Designing a minibinder against a Thiohalocapsa response regulator

The site on this Thiohalocapsa response regulator poses a mixed chemical problem: nonpolar side chains lie among charged groups and exposed backbone, and a binder must make up for the water it displaces from any polar group it covers. The binder here is a helical miniprotein of 75 residues. Every structure and binding verdict below comes from computation, not measurement.

Target sequence: MTEEQPVVLIADDSITNLHVLNNILRPHYHVKATRSGLRAVEIAVRDQPKAVLLDVMMPDLDGPDVCRRIKSQPGLEHTPVLFVTGSADDKVTTLCRAAGGAAVLTKPVDPKRLLAAVADLIATAAVADSTPGG

Starting binder: PPPSAANRYSFREKMQVIRDFFDYVREFFRGKAAAGELGEALEDARIFMRYFRGVARDLLNNVPILRDGDADADQ

Each trial alters the parent sequence, meaning the best design so far. Substituted positions are always the binder's.

Q: The binder's loop residue Y9 hydrogen bonds to target H19. Does Y to M at position 9 hurt binding?

A: No, predicted binding is essentially unchanged, and the parent sequence stands. Methionine only grazes H19, so the hydrogen bond seems dispensable.

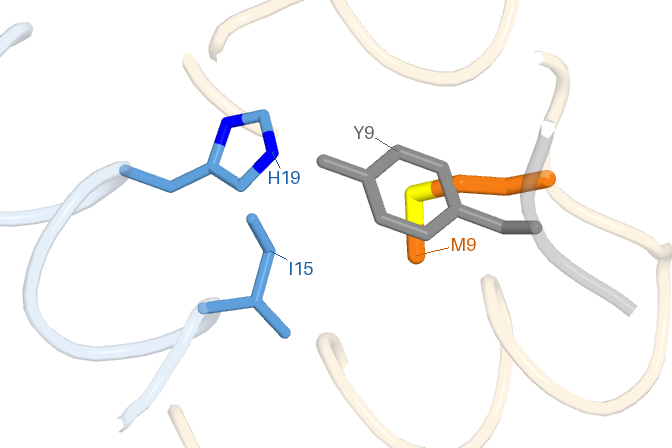
Y to M at position 9, with the old side chain gray, the new one orange, and target I15 and H19 blue. Dashes in these pictures mark polar contacts in a single prediction; the description keeps to bonds found in a majority of the models.

Q: Neither G31 in the binder's first helix nor its loop residue R67 has a lasting target contact. Is binding lost with G to R at position 31 and R to T at position 67?

A: No, a gain is predicted, and both substitutions enter the parent sequence. R31 hydrogen bonds to the backbone of target K107 and rests against P108. T67 lies against target K32 and I43 and hydrogen bonds to the A33 backbone through both its own backbone and its side chain. Satisfying exposed target backbone probably helps, though either substitution could be responsible.

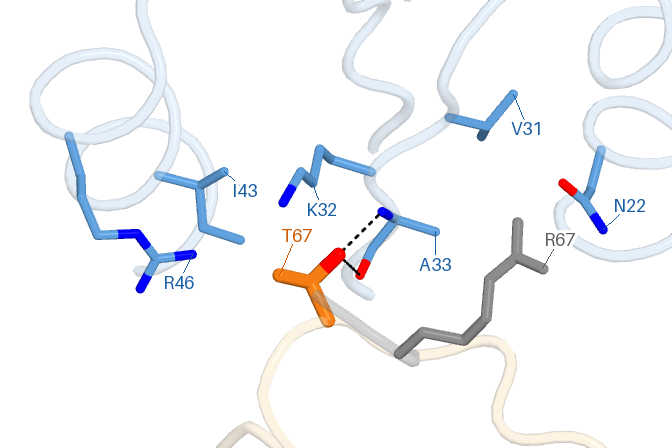
R to T at position 67, with target K32, A33 and I43.

Q: The binder's F28, in the first helix, touches target P108 and D110, while its loop residue I65 touches target L18, H19 and N22. Do F to L at position 28 and I to L at position 65 strengthen, weaken or preserve binding?

A: They weaken it, by this estimate, and are dropped. L28 keeps only target P108, while L65 adds target I15 and A33. Losing the broad aromatic ring may outweigh those additions, but the effects are not separated.

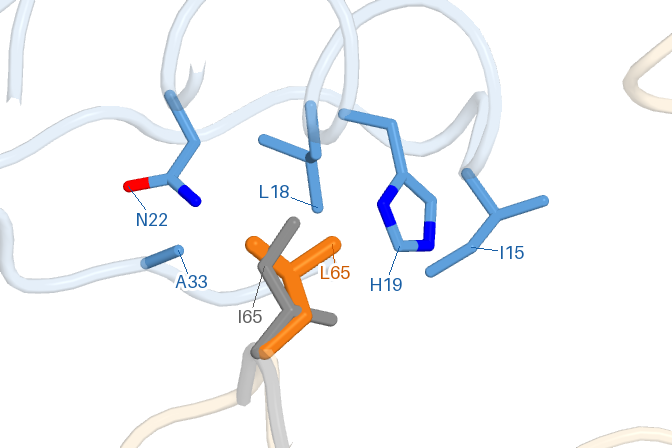
I to L at position 65, with target I15, L18, H19, N22 and A33.

Q: The binder's loop residue A71 brushes target R39. Would you keep or drop A to V at position 71?

A: Either way; predicted binding hardly shifts, so alanine stays. Valine finds no stable partner for its extra carbons.

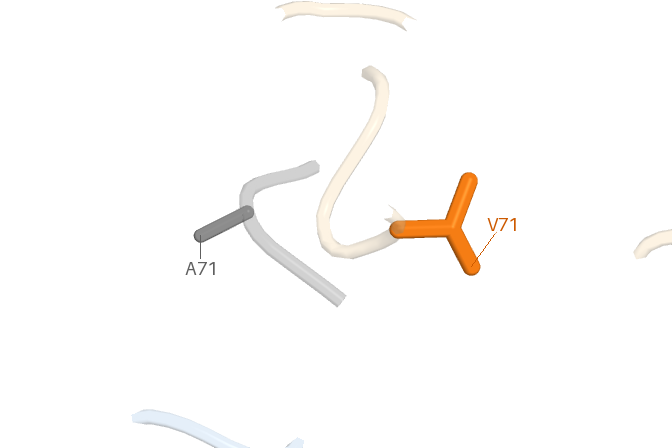
A to V at position 71, with the old binder overlaid on the new pose and no target residue close enough to draw.

Q: Does A to K at position 71, the same alanine beside target R39, hurt binding?

A: No, modelled binding is about the same, and alanine again stays. Lysine touches R39, bringing like charges together, while binder D72 gains a salt bridge to that arginine. The effects may cancel.

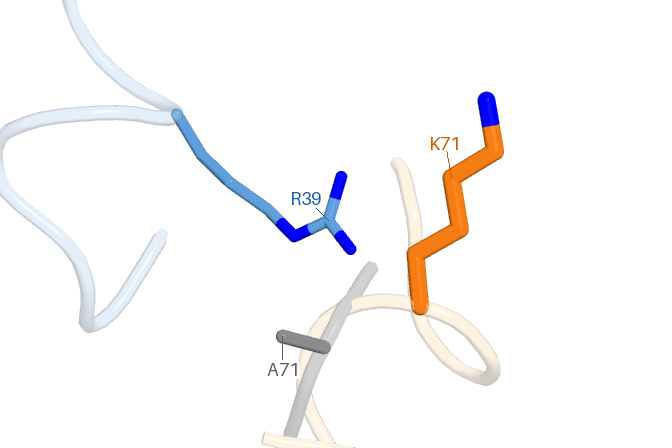
A to K at position 71, with target R39.

Q: V55, in the binder's second helix, rests on target H19. Is binding lost with V to I at position 55?

A: No, predicted binding improves, and I55 joins the parent sequence. Its partner is still H19, so the contacts do not explain the gain; the extra carbon may simply fit more snugly.

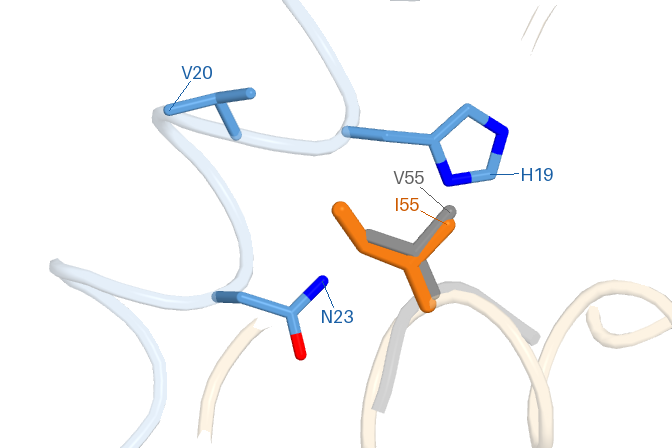
V to I at position 55, with target H19, V20 and N23.

Q: F48, in the binder's second helix, covers target P111, and binder T67 bonds to target A33 beside K32 and I43. What is your best estimate for F to Q at position 48 with T to E at position 67: stronger, weaker or preserved binding?

A: Weaker, by this estimate, and neither is kept. Q48 loses hold of the target. E67 keeps the backbone pairing and forms salt bridges with target K32 and R46, but gives up the side-chain bond to A33 and approaches the negative D47. The new ion pairs apparently cannot offset the combined costs.

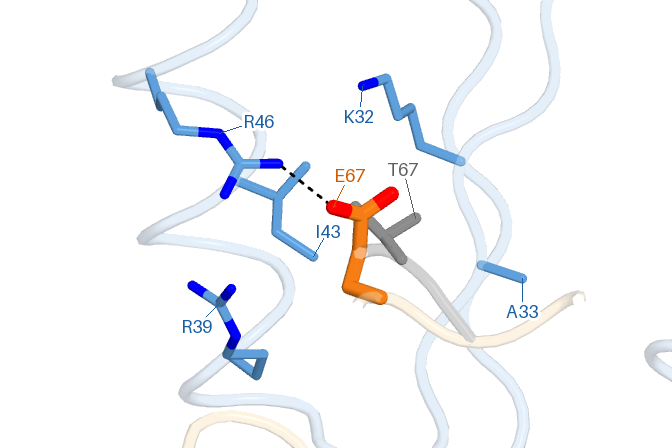
T to E at position 67, with target K32, A33, I43 and R46.

Q: In the binder's first helix, D20 hydrogen bonds to target T16, and Y24 lies against target V20 and P108 while bonding to the V109 backbone. Would you keep or drop D to Q at position 20 with Y to E at position 24?

A: Drop it; predicted binding suffers greatly. Both new residues hydrogen bond to target S14, and Q20 retains T16, but the tyrosine's contacts vanish. The binder shifts, parting its F21 from target V20 and its E27 from target P108. Replacing a ring with a charge at a nonpolar patch is the likelier cause.

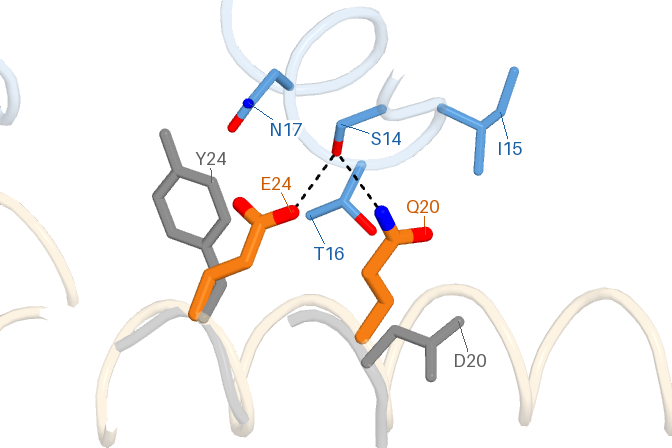
Y to E at position 24 and D to Q at position 20, with the old binder overlaid on the new pose near target S14 and T16.

Q: The binder's loop residue L66 touches target I15, T34 and R35, and its D70 grazes target R39. Do L to I at position 66 and D to Q at position 70 hurt binding?

A: No, computed binding is essentially unchanged, and the parent sequence stands. I66 keeps target T34 and R35, while Q70 has no regular partner. A similar hydrophobic side chain seems sufficient at 66.

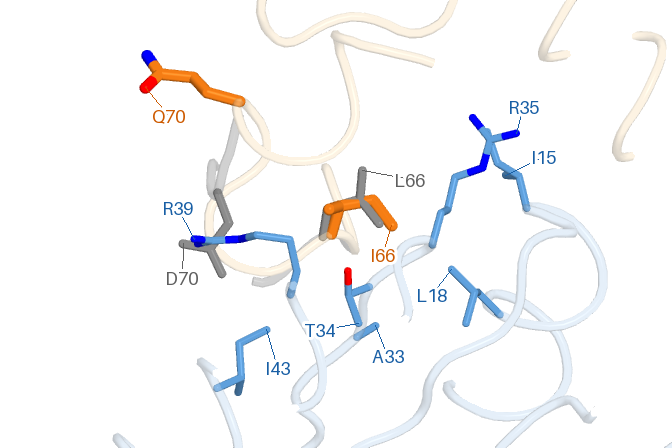
L to I at position 66 and D to Q at position 70, with target I15, T34, R35 and R39.

Q: Starting from those same contacts, is binding lost with L to K at position 66 and D to E at position 70?

A: Yes, predicted binding declines sharply, and both are dropped. K66 merely brushes target A33, E70 still grazes target R39, and binder T67 loses its bonds to target A33 and its contact with I43. A hydrophobic residue at 66 may hold the neighboring backbone in place, although lysine is not tested alone.

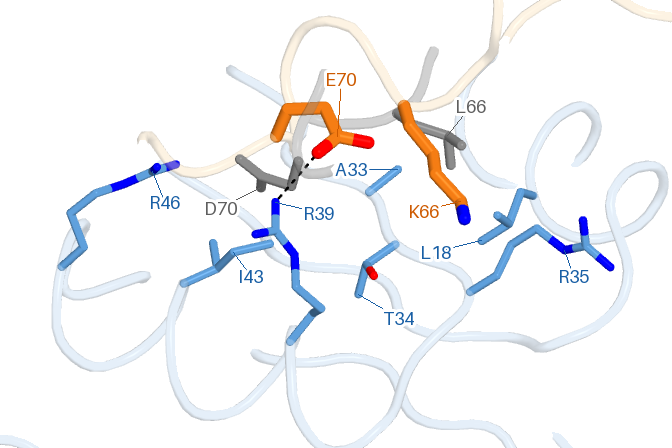
L to K at position 66 and D to E at position 70, with target A33, T34, R35 and R39.

Q: E27, in the binder's first helix, leans on target P108, and binder D70 skims target R39. Would you expect E to L at position 27 and D to N at position 70 to strengthen, weaken or preserve binding?

A: They preserve it, by this estimate, and are not adopted. L27 still meets P108, suggesting that this contact needs no charge, and N70 makes no lasting contact.

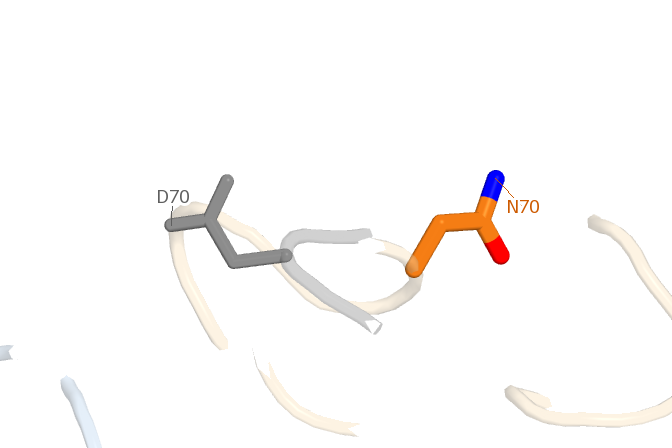
D to N at position 70, with the old binder overlaid on the new pose and no target residue close enough to draw.

Q: Binder F48 sits against target P111. Would you keep or drop F to W at position 48?

A: Keep it; predicted binding improves, and W48 enters the parent sequence. The larger ring reaches target V20 as well as P111, and binder I55 gains contact with target N23. Fuller coverage of this nonpolar patch is the likely benefit.

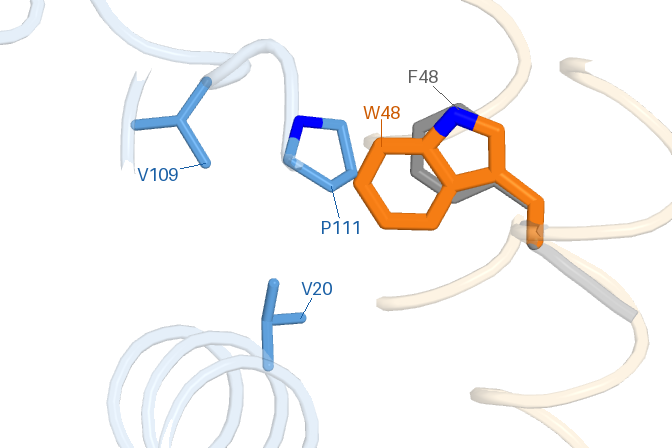
F to W at position 48, with target V20, V109 and P111.

Q: Binder Y9 now touches target I15 and hydrogen bonds to H19, while Y51, in the binder's second helix, meets target N23, I24 and P111. Do Y to L at position 9 and Y to L at position 51 hurt binding?

A: No, they are predicted to help, and both are carried forward. L9 scarcely reaches I15, L51 keeps the tyrosine's partners, and binder D58 gains a hydrogen bond to target N23. A smaller residue at 51 may let the helix settle better, but neither substitution is isolated.

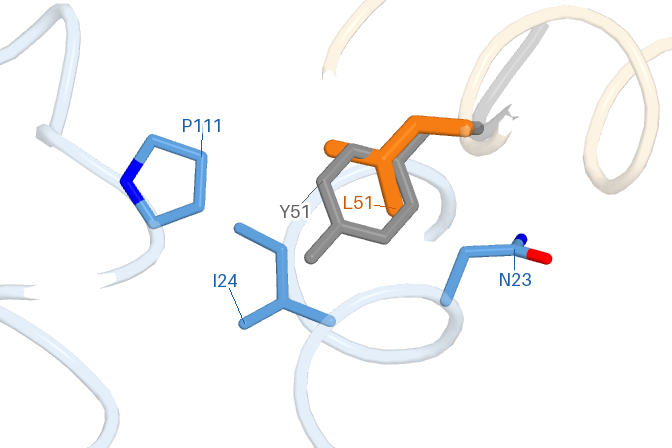
Y to L at position 51, with target N23, I24 and P111.

Q: Binder L51 contacts target N23, I24 and P111, while the binder's loop residue N62 has no regular partner. Is binding lost with L to I at position 51 and N to D at position 62?

A: No, it is preserved in the model, and the parent sequence stands. I51 keeps I24 and P111, and D62 stays unengaged. Target N23 loses its contact with position 51 and its bond to binder D58, so neither appears essential.

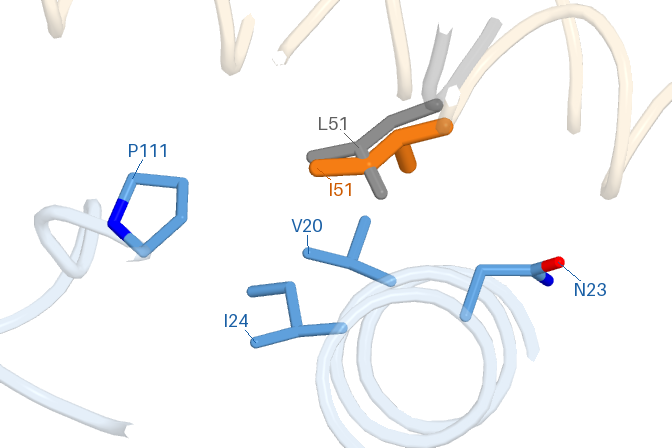
L to I at position 51, with target V20, N23, I24 and P111.

Q: In the binder's second helix, G54 lightly touches target N23 and R26, and L59 grazes target H19. By your estimate, do G to Y at position 54 and L to Q at position 59 strengthen, weaken or preserve binding?

A: They weaken it greatly, by this estimate, and are discarded. Y54 lies against R26, and Q59 has no stable contact. Binder L51 loses target P111, and binder I55 loses target V20 and N23. The tyrosine may wedge the helix away, or losing leucine may loosen the binder's own packing.

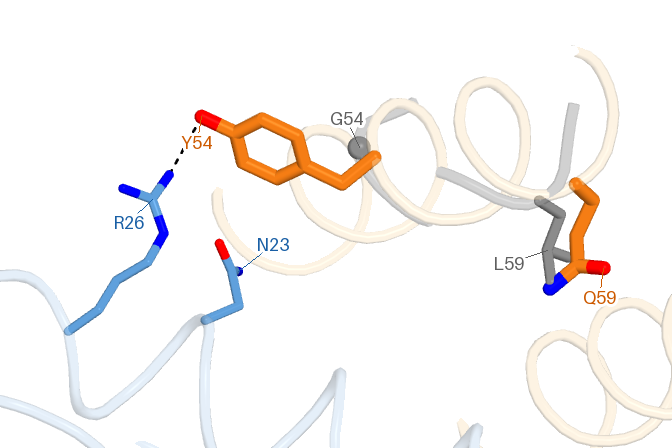
G to Y at position 54 and L to Q at position 59, with the old binder overlaid on the new pose near target N23 and R26.

Q: Binder R31 bonds to the backbone of target K107 and touches P108. Would you keep or drop R to Q at position 31?

A: Either way; predicted binding holds level, and arginine stays. Glutamine only skims both residues, which suggests that the arginine's contacts add little here.

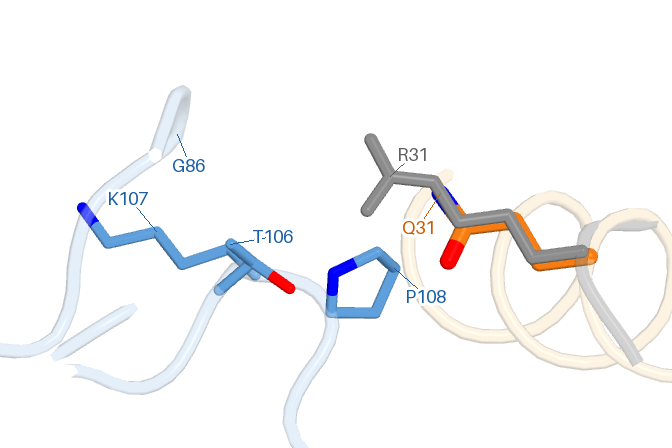
R to Q at position 31, with target K107 and P108.

Q: In the binder's loops, E37 has no lasting target contact, and D70 now hydrogen bonds to target T34. Do E to Q at position 37 and D to T at position 70 hurt binding?

A: No, expected binding is much the same, and neither is adopted. Neither new residue engages the target, but binder D68 picks up a bond to T34, perhaps compensating.

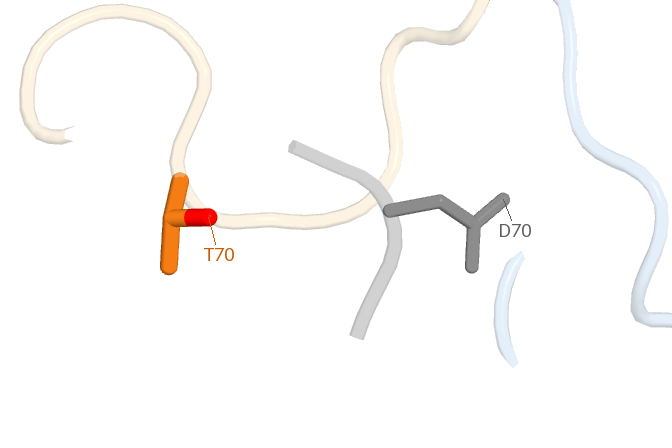
D to T at position 70, with the old binder overlaid on the new pose and no target residue close enough to draw.

Q: The binder's loop residue E40 forms a salt bridge with target K112. Is binding lost with E to D at position 40?

A: No, it is predicted to be preserved, and glutamate stays. The shorter acid still reaches K112, so length seems unimportant.

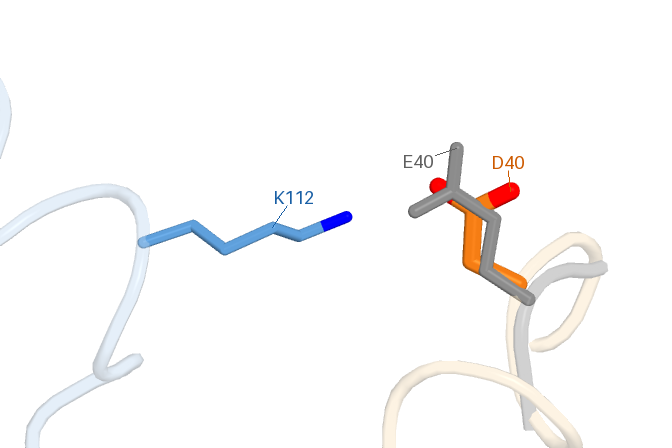
E to D at position 40, with target K112.

Q: Binder D70 bonds to target T34, and binder A71 brushes target R39. Do you estimate that D to N at position 70 and A to V at position 71 strengthen, weaken or preserve binding?

A: They preserve it, by this estimate, leaving the parent sequence unchanged. N70 lets go of T34 while V71 settles against R39, consistent with a loosely held stretch of loop.

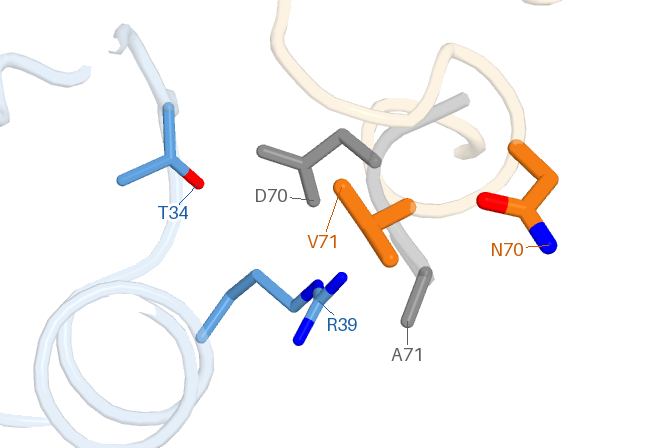
D to N at position 70 and A to V at position 71, with the old binder overlaid on the new pose near target T34 and R39.

The best design overall differs from the start by carrying L9, R31, W48, L51, I55 and T67. It is predicted to bind far better, and its interface is modelled with confidence.

Final binder: PPPSAANRLSFREKMQVIRDFFDYVREFFRRKAAAGELGEALEDARIWMRLFRGIARDLLNNVPILTDGDADADQ

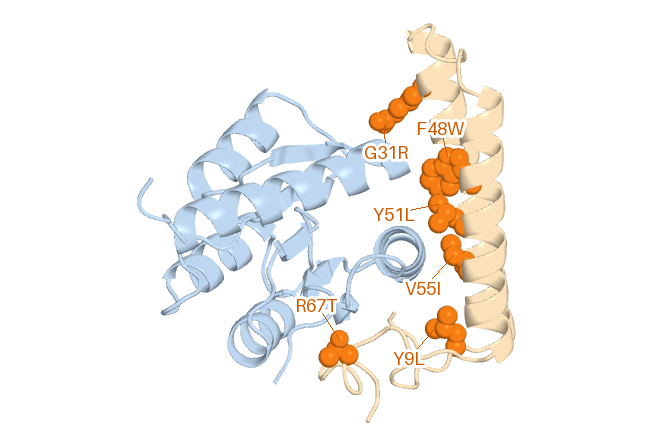
The final complex, with the target pale blue, the binder pale orange, and side chains that differ from the start as orange spheres.

For this target, the predictions favor aromatic binder residues over the patch formed by target V20, P108 and P111: tyrosine at 24, which also bonds to backbone, phenylalanine at 28 and tryptophan at 48. Beside them, they favor leucine or isoleucine at 51 and isoleucine at 55, facing the target helix that carries H19, N23 and I24. In the binder's loop, they favor hydrophobic residues at 65 and 66, followed by threonine at 67 paired with the backbone of target A33. Acids at binder positions 40, 58 and 68 complement target K112, R26 and R46, respectively.

Binder positions 9, 27, 31, 37, 62, 70 and 71 appear tolerant. The predictions disfavor variants with a charge at 24 or 66, a smaller residue at 28, a polar residue at 48, or bulk at 54, though each of these warnings is inferred from a pair of substitutions.